User: The target is bacterial dTDP-4-dehydrorhamnose reductase: MLPELVVKNRILIFGSNGMLGQRLSEYFSKNSLELLTSSAEEKSFIENLDYVQCDITDRNKTKNLIYDFCPDFIINAAAFTNVDLSETERETAWKVNVKAVEYMAEAARIIDAHIIHFSTDYIFDGRNGPYLESAMPNPLGYYGRTKLASENVLKLYAVKHTIIRTNVLYGPAKFGRPDFVKWVVESLKNKKQIRIVTDQINNPTYLDDLVQAVDKIIESKREGIYNIGGQEFLSRFKFTQIIADYFSLDKSLIIPVTTEELKQPARRPLKSGLITIKAQSELSYRPHRIEEALTEMKREVFV

The starting design is a 74-residue minibinder: MDLEEIIIILEEIIEILHIIRKKIINILEELYDKGDDDNKYIIKNLEEILKEVKEFERILEQINERVKKIKKEQ

Predicted starting complex, target first:
Amino acid sequence: MLPELVVKNRILIFGSNGMLGQRLSEYFSKNSLELLTSSAEEKSFIENLDYVQCDITDRNKTKNLIYDFCPDFIINAAAFTNVDLSETERETAWKVNVKAVEYMAEAARIIDAHIIHFSTDYIFDGRNGPYLESAMPNPLGYYGRTKLASENVLKLYAVKHTIIRTNVLYGPAKFGRPDFVKWVVESLKNKKQIRIVTDQINNPTYLDDLVQAVDKIIESKREGIYNIGGQEFLSRFKFTQIIADYFSLDKSLIIPVTTEELKQPARRPLKSGLITIKAQSELSYRPHRIEEALTEMKREVFV
Amino acid sequence: MDLEEIIIILEEIIEILHIIRKKIINILEELYDKGDDDNKYIIKNLEEILKEVKEFERILEQINERVKKIKKEQ
């Protein structure tokens, strides 16, 4: 006799080889659900996943992948995330951050799939942060403009969607470019001086807290806009000092600079950050303190 | 009927449902591209049919996976 049949959720992750995509993929692969992962690369960085290579800027390939798998949820962790390069690579940034989202929305609307999409605090100008979900956007640079446009695409297509606004991500992704925490630790261990801004304030987001928020959104089928950020609002410089203290590294190698002195190609919001009260109340969101997050990272990626 | 014959039949039915689903999707894409408000009722009905076909396909896939496990345990 067969036991009772249970229809499992089908989840499609775009950008599965990226920092956030890796942690999402690892988390959902352990659940009793059907998971398909996809990125631009020929192979998945994570072994033993169902994986399809897809250039999401190809309209037909993107839509056909969605139609073939027919997911209940699409988690879009794919983005062109280089803030400075977005100022010059405008066409690529637009295709990846905006047009690809449009293609996903076209397909998701037809099959009644729920899109979970990630935006940024760079949609704000940083004059009066931290920001509620109701705050009026005013991006300073092209990256922020593309992410705001991606939010508006989802609203225009009237597809079931959730927009998660987040900020500086850090966490225990094992592959690809190091996150900020790993970059700081590696630089200071190698006795390299690093120049760190003192006047860019936000609440850095631990990857696994963000993954838990996504899981709660899927469980509750919550739509709308949610801010997901860390507990602590602080400068990039203070964040770096906490990292150095935790790993017992030489803080004299951390050279304070202002945003004006650093002269980054793209303008950065100064007083930013995301108020997470809505996520705490509606998703039971409880972010780690930075030191708690570093303890978890130490167990996985710092042996 | 033995378990292998059941698996073959299930996979054939699942493939038929996949083809039907793809045809419904193609029709819906054409209707959305046209943007004609006169087609709202047809679109709604096709979306409801698509939902039922999708659910039935998933139920059969789960049955097929269960039968494969039982056969493997023999």

How does it sit?

Model: Two binder helices cover target Tyr67, Cys70, Ile110 and Ile111, flanked by salt bridges. All structures and outcomes here come from comparing computed predictions, without measurement. Mutations are in the binder; their contact partners belong to the target.

User: Does changing glutamate 29 to aspartate, isoleucine 59 to glutamate and arginine 66 to glutamine destabilize association?

Model: Glu29 contacts target Lys63, Tyr67 and Ile110; the others contribute little contact. Predicted stability is about the same. The shorter Asp29 loses Tyr67 while binder Asp33 gains target Arg59, perhaps compensating. The start remains the reference.

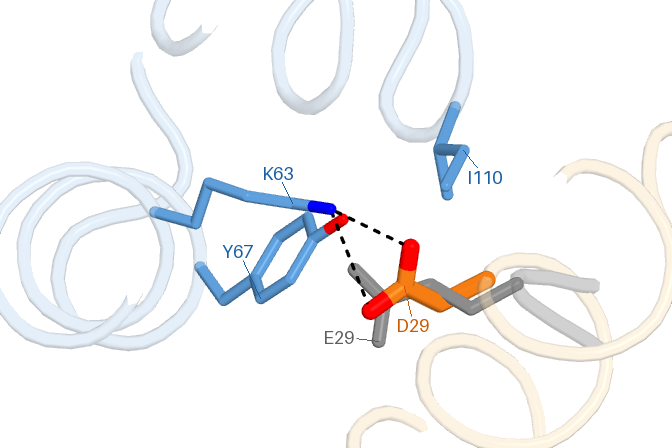
Glutamate 29 (gray) to aspartate (orange) is shown with target Lys63, Tyr67 and Ile110 (blue). Dashes in these pictures mark polar contacts in a single prediction; the description keeps to bonds found in a majority of the models.

User: Is the binder improved by histidine 18 to lysine, glutamate 29 to aspartate and glutamine 62 to alanine?

Model: His18 grazes target Asp68, Glu29 pairs with Lys63, and Gln62 hydrogen-bonds to Val6's backbone. Predicted binding improves, making this the reference. Asp29 keeps all three partners, Ala62 meets Leu5, and binder Asp33 and Arg66 pair with target Arg59 and Glu4. Those bridges may help, though no mutation is isolated.

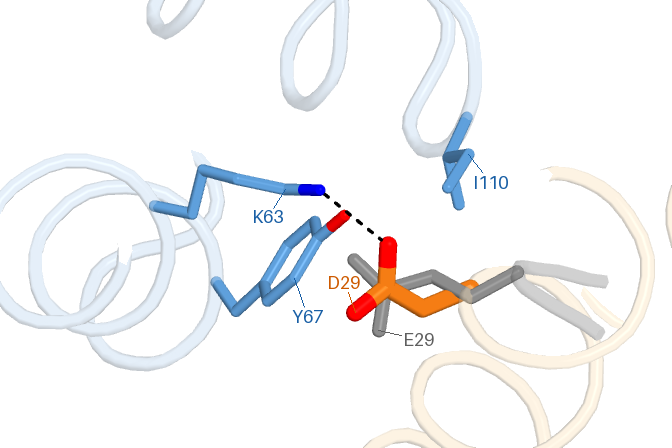
Glutamate 29 to aspartate is shown with target Lys63, Tyr67 and Ile110.

User: Do lysine 22 to arginine, leucine 28 to isoleucine, tyrosine 41 to isoleucine and glutamate 47 to serine hurt?

Model: Lys22 now only grazes target Asp68, Leu28 touches Ile110, and the others lack partners. Predicted binding improves, so this becomes the reference. Ile28 keeps Ile110. Arg22 bridges to Asp68, hydrogen-bonds to Asn64 and lies against Tyr67, suggesting its broad guanidinium suits this site.

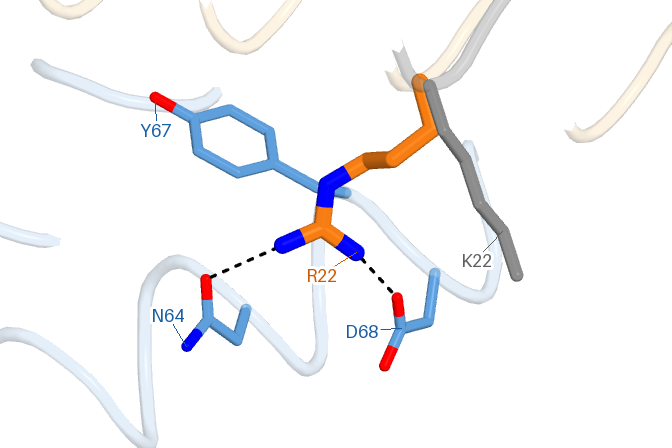
Lysine 22 to arginine appears beside target Asn64, Tyr67 and Asp68.

User: Which way does binding move with arginine 22 to lysine, isoleucine 25 to phenylalanine, lysine 54 to proline and arginine 66 to glutamine?

Model: Arg22 holds those three partners, Ile25 covers the hydrophobic patch, and Lys54 and Arg66 bond to target backbone. Predicted binding moves sharply downward. Lys22 keeps only Asp68, Phe25 adds Cys70, and both backbone bonds disappear. Proline may also distort the second helix.

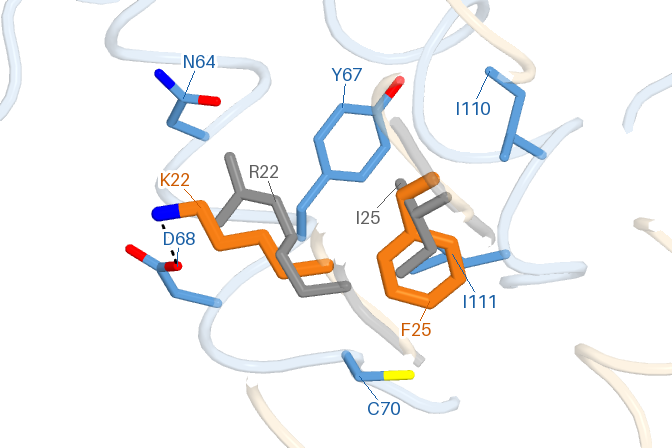
Isoleucine 25 to phenylalanine and arginine 22 to lysine appear with target Tyr67, Asp68 and Ile110.

User: What are glutamate 4 to lysine, lysine 34 to glutamate, isoleucine 59 to glutamate and arginine 66 to methionine likely to do?

Model: Only Arg66 has a firm contact, with target Glu4's backbone. Essentially no change is predicted, and the reference stays. Met66 loses that bond, which seems dispensable.

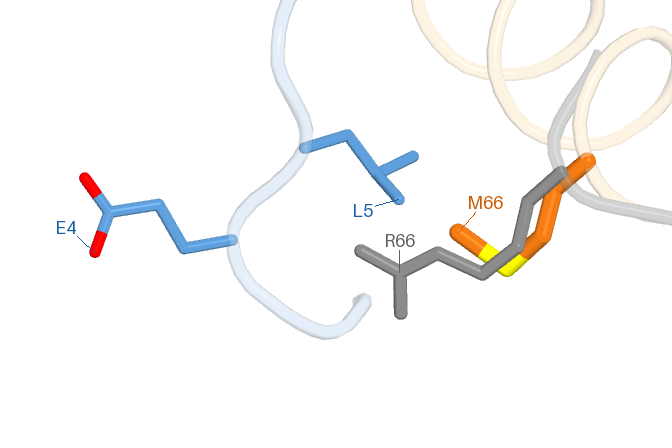
Arginine 66 to methionine appears beside target Glu4 and Leu5.

User: Rate aspartate 29 to leucine, arginine 58 to leucine and glutamate 61 to lysine: helps, hurts or neutral?

Model: The originals pair with target Lys63, Asp72 and Arg10, respectively. This hurts predicted binding greatly. All three bridges vanish and the binder shifts, with Lys61 pairing with target Glu34, possibly repelled by Arg10.

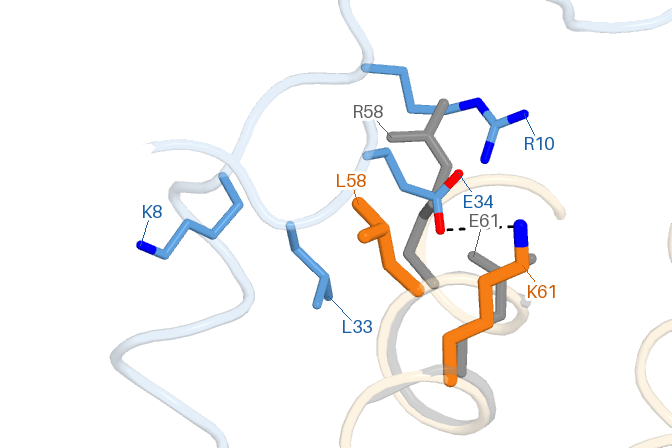
Arginine 58 to leucine and glutamate 61 to lysine appear near target Arg10 and Glu34, with the old binder overlaid on the new pose.

User: Do arginine 21 to tyrosine, arginine 22 to glutamine and tyrosine 32 to glutamate destabilize association?

Model: Both arginines contact target Tyr67; Tyr32 rests against Arg109 and Ile110. Predicted association is far less stable. No reliable placement emerges, so contacts cannot explain why.

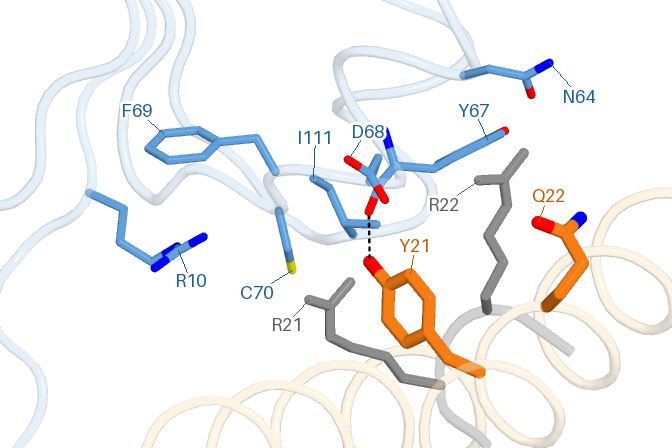
Arginine 21 to tyrosine and arginine 22 to glutamine appear with target Tyr67, Asp68 and Cys70.

User: Do lysine 54 to methionine, arginine 58 to tyrosine and arginine 66 to aspartate improve the binder?

Model: The originals bond to target backbone at Ile111, Cys70 and Glu4, respectively. Predicted binding worsens greatly. Of those bonds only Cys70's survives, and Tyr58 replaces the Asp72 salt bridge with a hydrogen bond. Losing positive charge may matter.

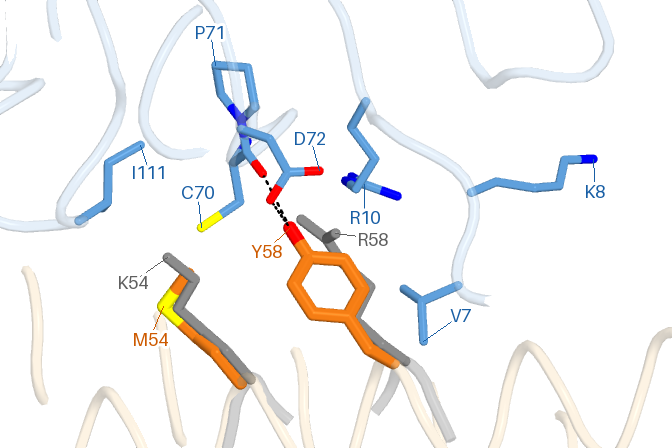
Arginine 58 to tyrosine and lysine 54 to methionine appear with target Cys70, Asp72 and Ile111.

User: Do arginine 22 to alanine, lysine 54 to aspartate, glutamate 65 to aspartate and arginine 66 to glutamate hurt?

Model: Arg22 holds target Asp68, Lys54 and Arg66 bond to backbone, and Glu65 grazes Lys8. Predicted binding suffers badly. Asp54 gains a bridge to Arg10, apparently too little to replace those lost contacts.

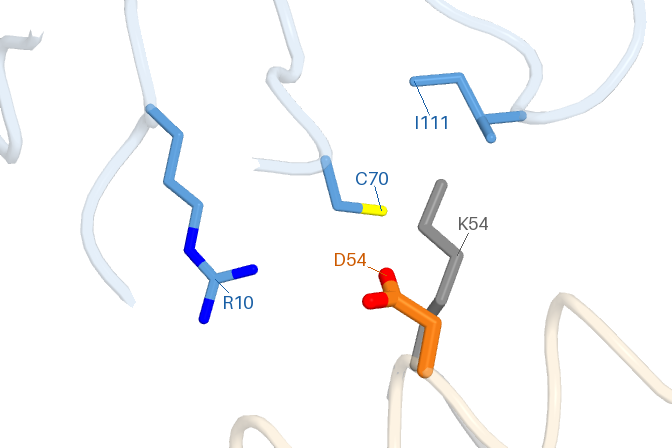
Lysine 54 to aspartate appears beside target Arg10, Cys70 and Ile111.

User: Where does binding go with isoleucine 25 to tryptophan, tyrosine 32 to aspartate and arginine 66 to tryptophan?

Model: Ile25 and Tyr32 cover target Ile110; Arg66 reaches Glu4. Predicted binding falls steeply. The pose is uncertain, so crowding by Trp25 is only a guess.

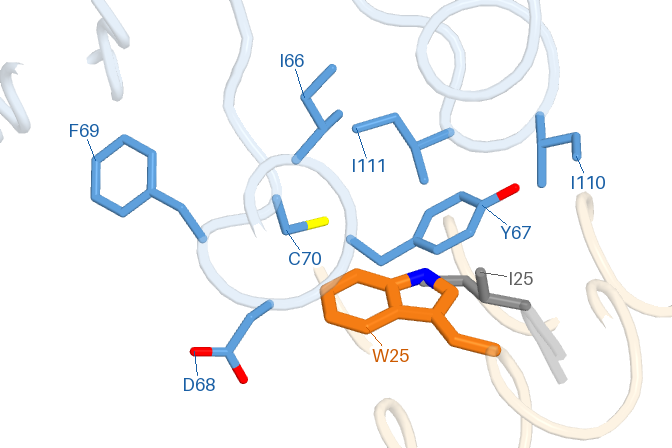
Isoleucine 25 to tryptophan appears with target Tyr67, Ile110 and Ile111.

User: What should aspartate 29 to glutamine, tyrosine 32 to phenylalanine and glutamate 61 to aspartate do?

Model: Their target partners include Lys63, Arg109 and Arg10, respectively. The mutant is expected to diminish binding. Gln29 keeps hydrogen bonding but no salt bridge, Phe32 loses Arg109, and Asp61 loses Arg10. Weaker charge pairing may contribute.

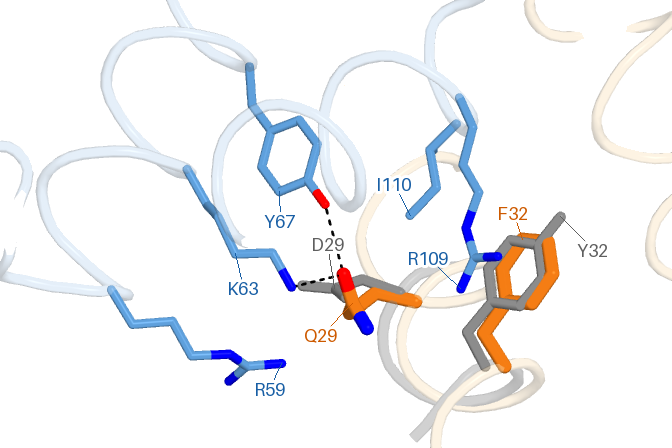
Aspartate 29 to glutamine and tyrosine 32 to phenylalanine appear with target Lys63, Tyr67 and Arg109.

User: How would you rate arginine 22 to aspartate, isoleucine 28 to valine, glutamate 61 to arginine and glutamate 65 to aspartate?

Model: The originals meet target Asp68, Ile110, Arg10 and, faintly, Lys8. This hurts modelled binding severely. Val28 keeps Ile110, but Asp22 faces Asp68 and Arg61 faces Arg10, probably turning attraction into repulsion.

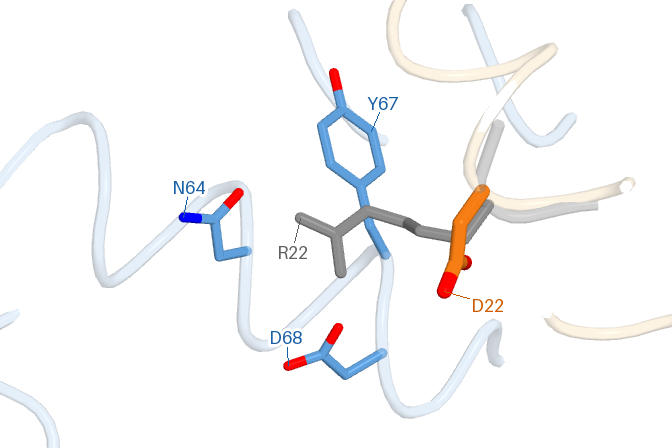
Arginine 22 to aspartate appears beside target Asn64, Tyr67 and Asp68.

User: Is association less stable with aspartate 33 to glutamate, leucine 50 to tyrosine and lysine 54 to tyrosine?

Model: The originals contact target Arg59, Ile110 and Ile111, respectively. Computed stability drops greatly. Two rings might crowd the patch, but there is no dependable pose to check.

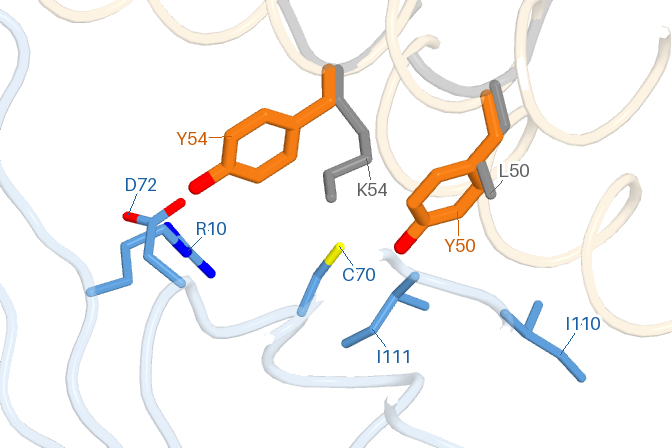
Lysine 54 to tyrosine and leucine 50 to tyrosine are overlaid on the earlier pose near target Cys70, Ile110 and Ile111.

User: Is the binder better with leucine 50 to methionine, arginine 58 to glutamate and arginine 66 to alanine?

Model: Leu50 touches target Ile110, Arg58 holds Cys70 and Asp72, and Arg66 reaches Glu4. Predicted binding is far worse. Met50 keeps Ile110, but Glu58 retains only Val7, and binder Glu61 loses its bridge. An acid probably suits Asp72's surroundings poorly.

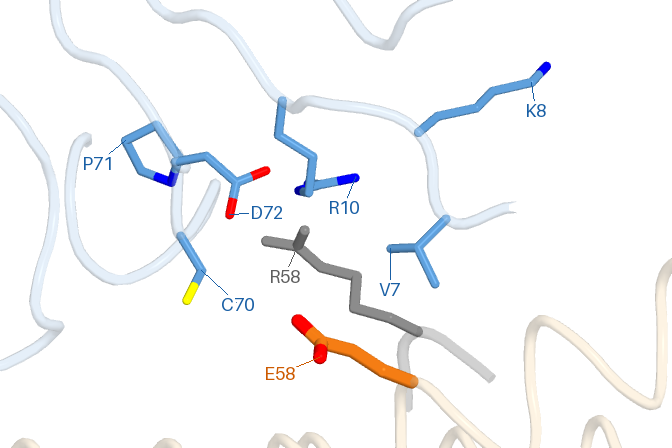
Arginine 58 to glutamate appears beside target Val7, Cys70 and Asp72.

User: Do arginine 22 to aspartate, aspartate 33 to serine and alanine 62 to valine hurt?

Model: Arg22 and Asp33 bridge to target Asp68 and Arg59; Ala62 skims Leu5 and Val6. Predicted binding suffers greatly. Both bridges disappear, and Val62's glancing contacts apparently cannot compensate.

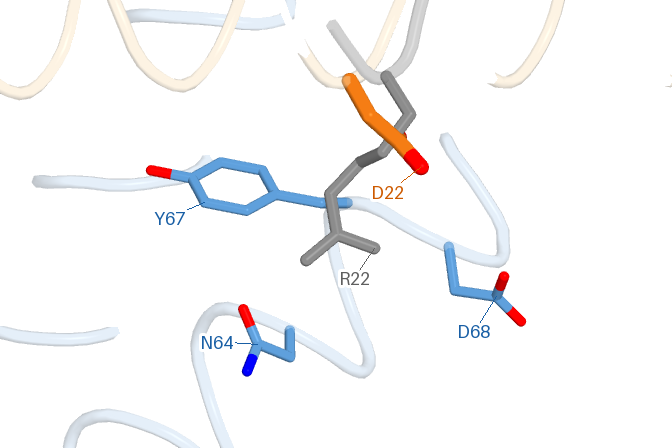
Arginine 22 to aspartate is shown with target Asn64, Tyr67 and Asp68.

User: Which direction does binding take with aspartate 29 to serine, tyrosine 32 to leucine and arginine 58 to glutamate?

Model: The originals engage target Lys63, Arg109 and Asp72, respectively. The prediction is steeply downward. Ser29 hardly reaches its partners, Leu32 keeps only Ile110, and Glu58 probably repels Asp72.

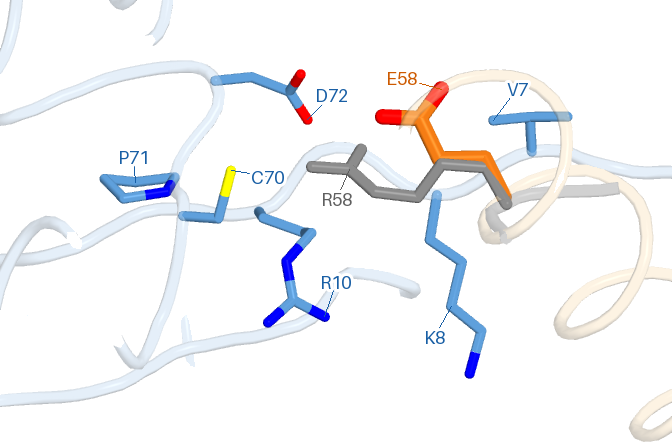
Arginine 58 to glutamate is shown with target Val7, Arg10 and Asp72.

User: What's likely with arginine 22 to asparagine, tyrosine 32 to glutamine and arginine 58 to asparagine?

Model: The arginines pair with target Asp68 and Asp72; Tyr32 covers Arg109 and Ile110. Much weaker binding is predicted. Asn22 and Gln32 merely brush the target and Asn58 keeps only Val7, suggesting polarity cannot replace reach and charge.

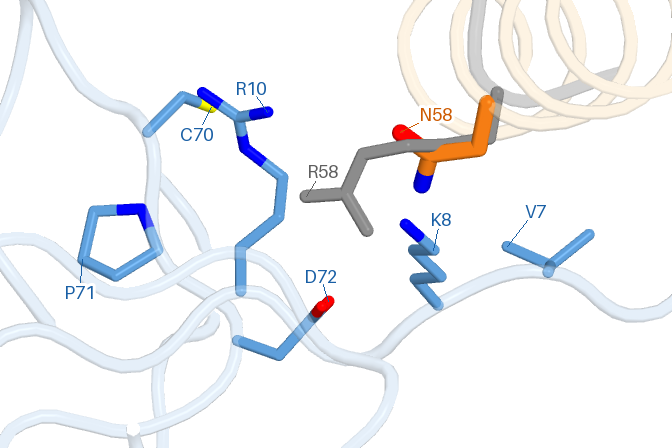
Arginine 58 to asparagine appears beside target Val7, Cys70 and Asp72.

User: Which design comes out best?

Model: The third mutant, which also carries the second's mutations, is predicted to bind far better than the start: MDLEEIIIILEEIIEILKIIRRKIINIIDELYDKGDDDNKIIIKNLSEILKEVKEFERILEAINERVKKIKKEQ

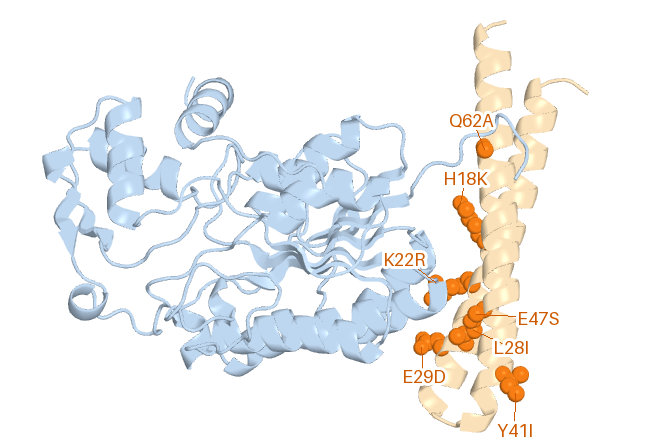
The final complex shows the target in pale blue, the binder in pale orange and changed side chains as orange spheres.

User: What does this target want?

Model: The predictions favor aliphatic side chains at binder positions 25, 28 and 50, plus Tyr32, around target Ile110. Long, basic binder residues Arg21, Lys54 and Arg58 supply hydrogen bonds to target backbone. Around them, charges match: binder Arg22 and Arg58 meet target Asp68 and Asp72, while binder Asp29, Asp33 and Glu61 meet target Lys63, Arg59 and Arg10. Binder positions 4, 34, 59 and 66 seem tolerant.

Because mutations come in groups, individual blame is uncertain, but the predictions disfavor reversing or removing those paired charges, proline at 54, and bulky rings at 25, 50 or 54.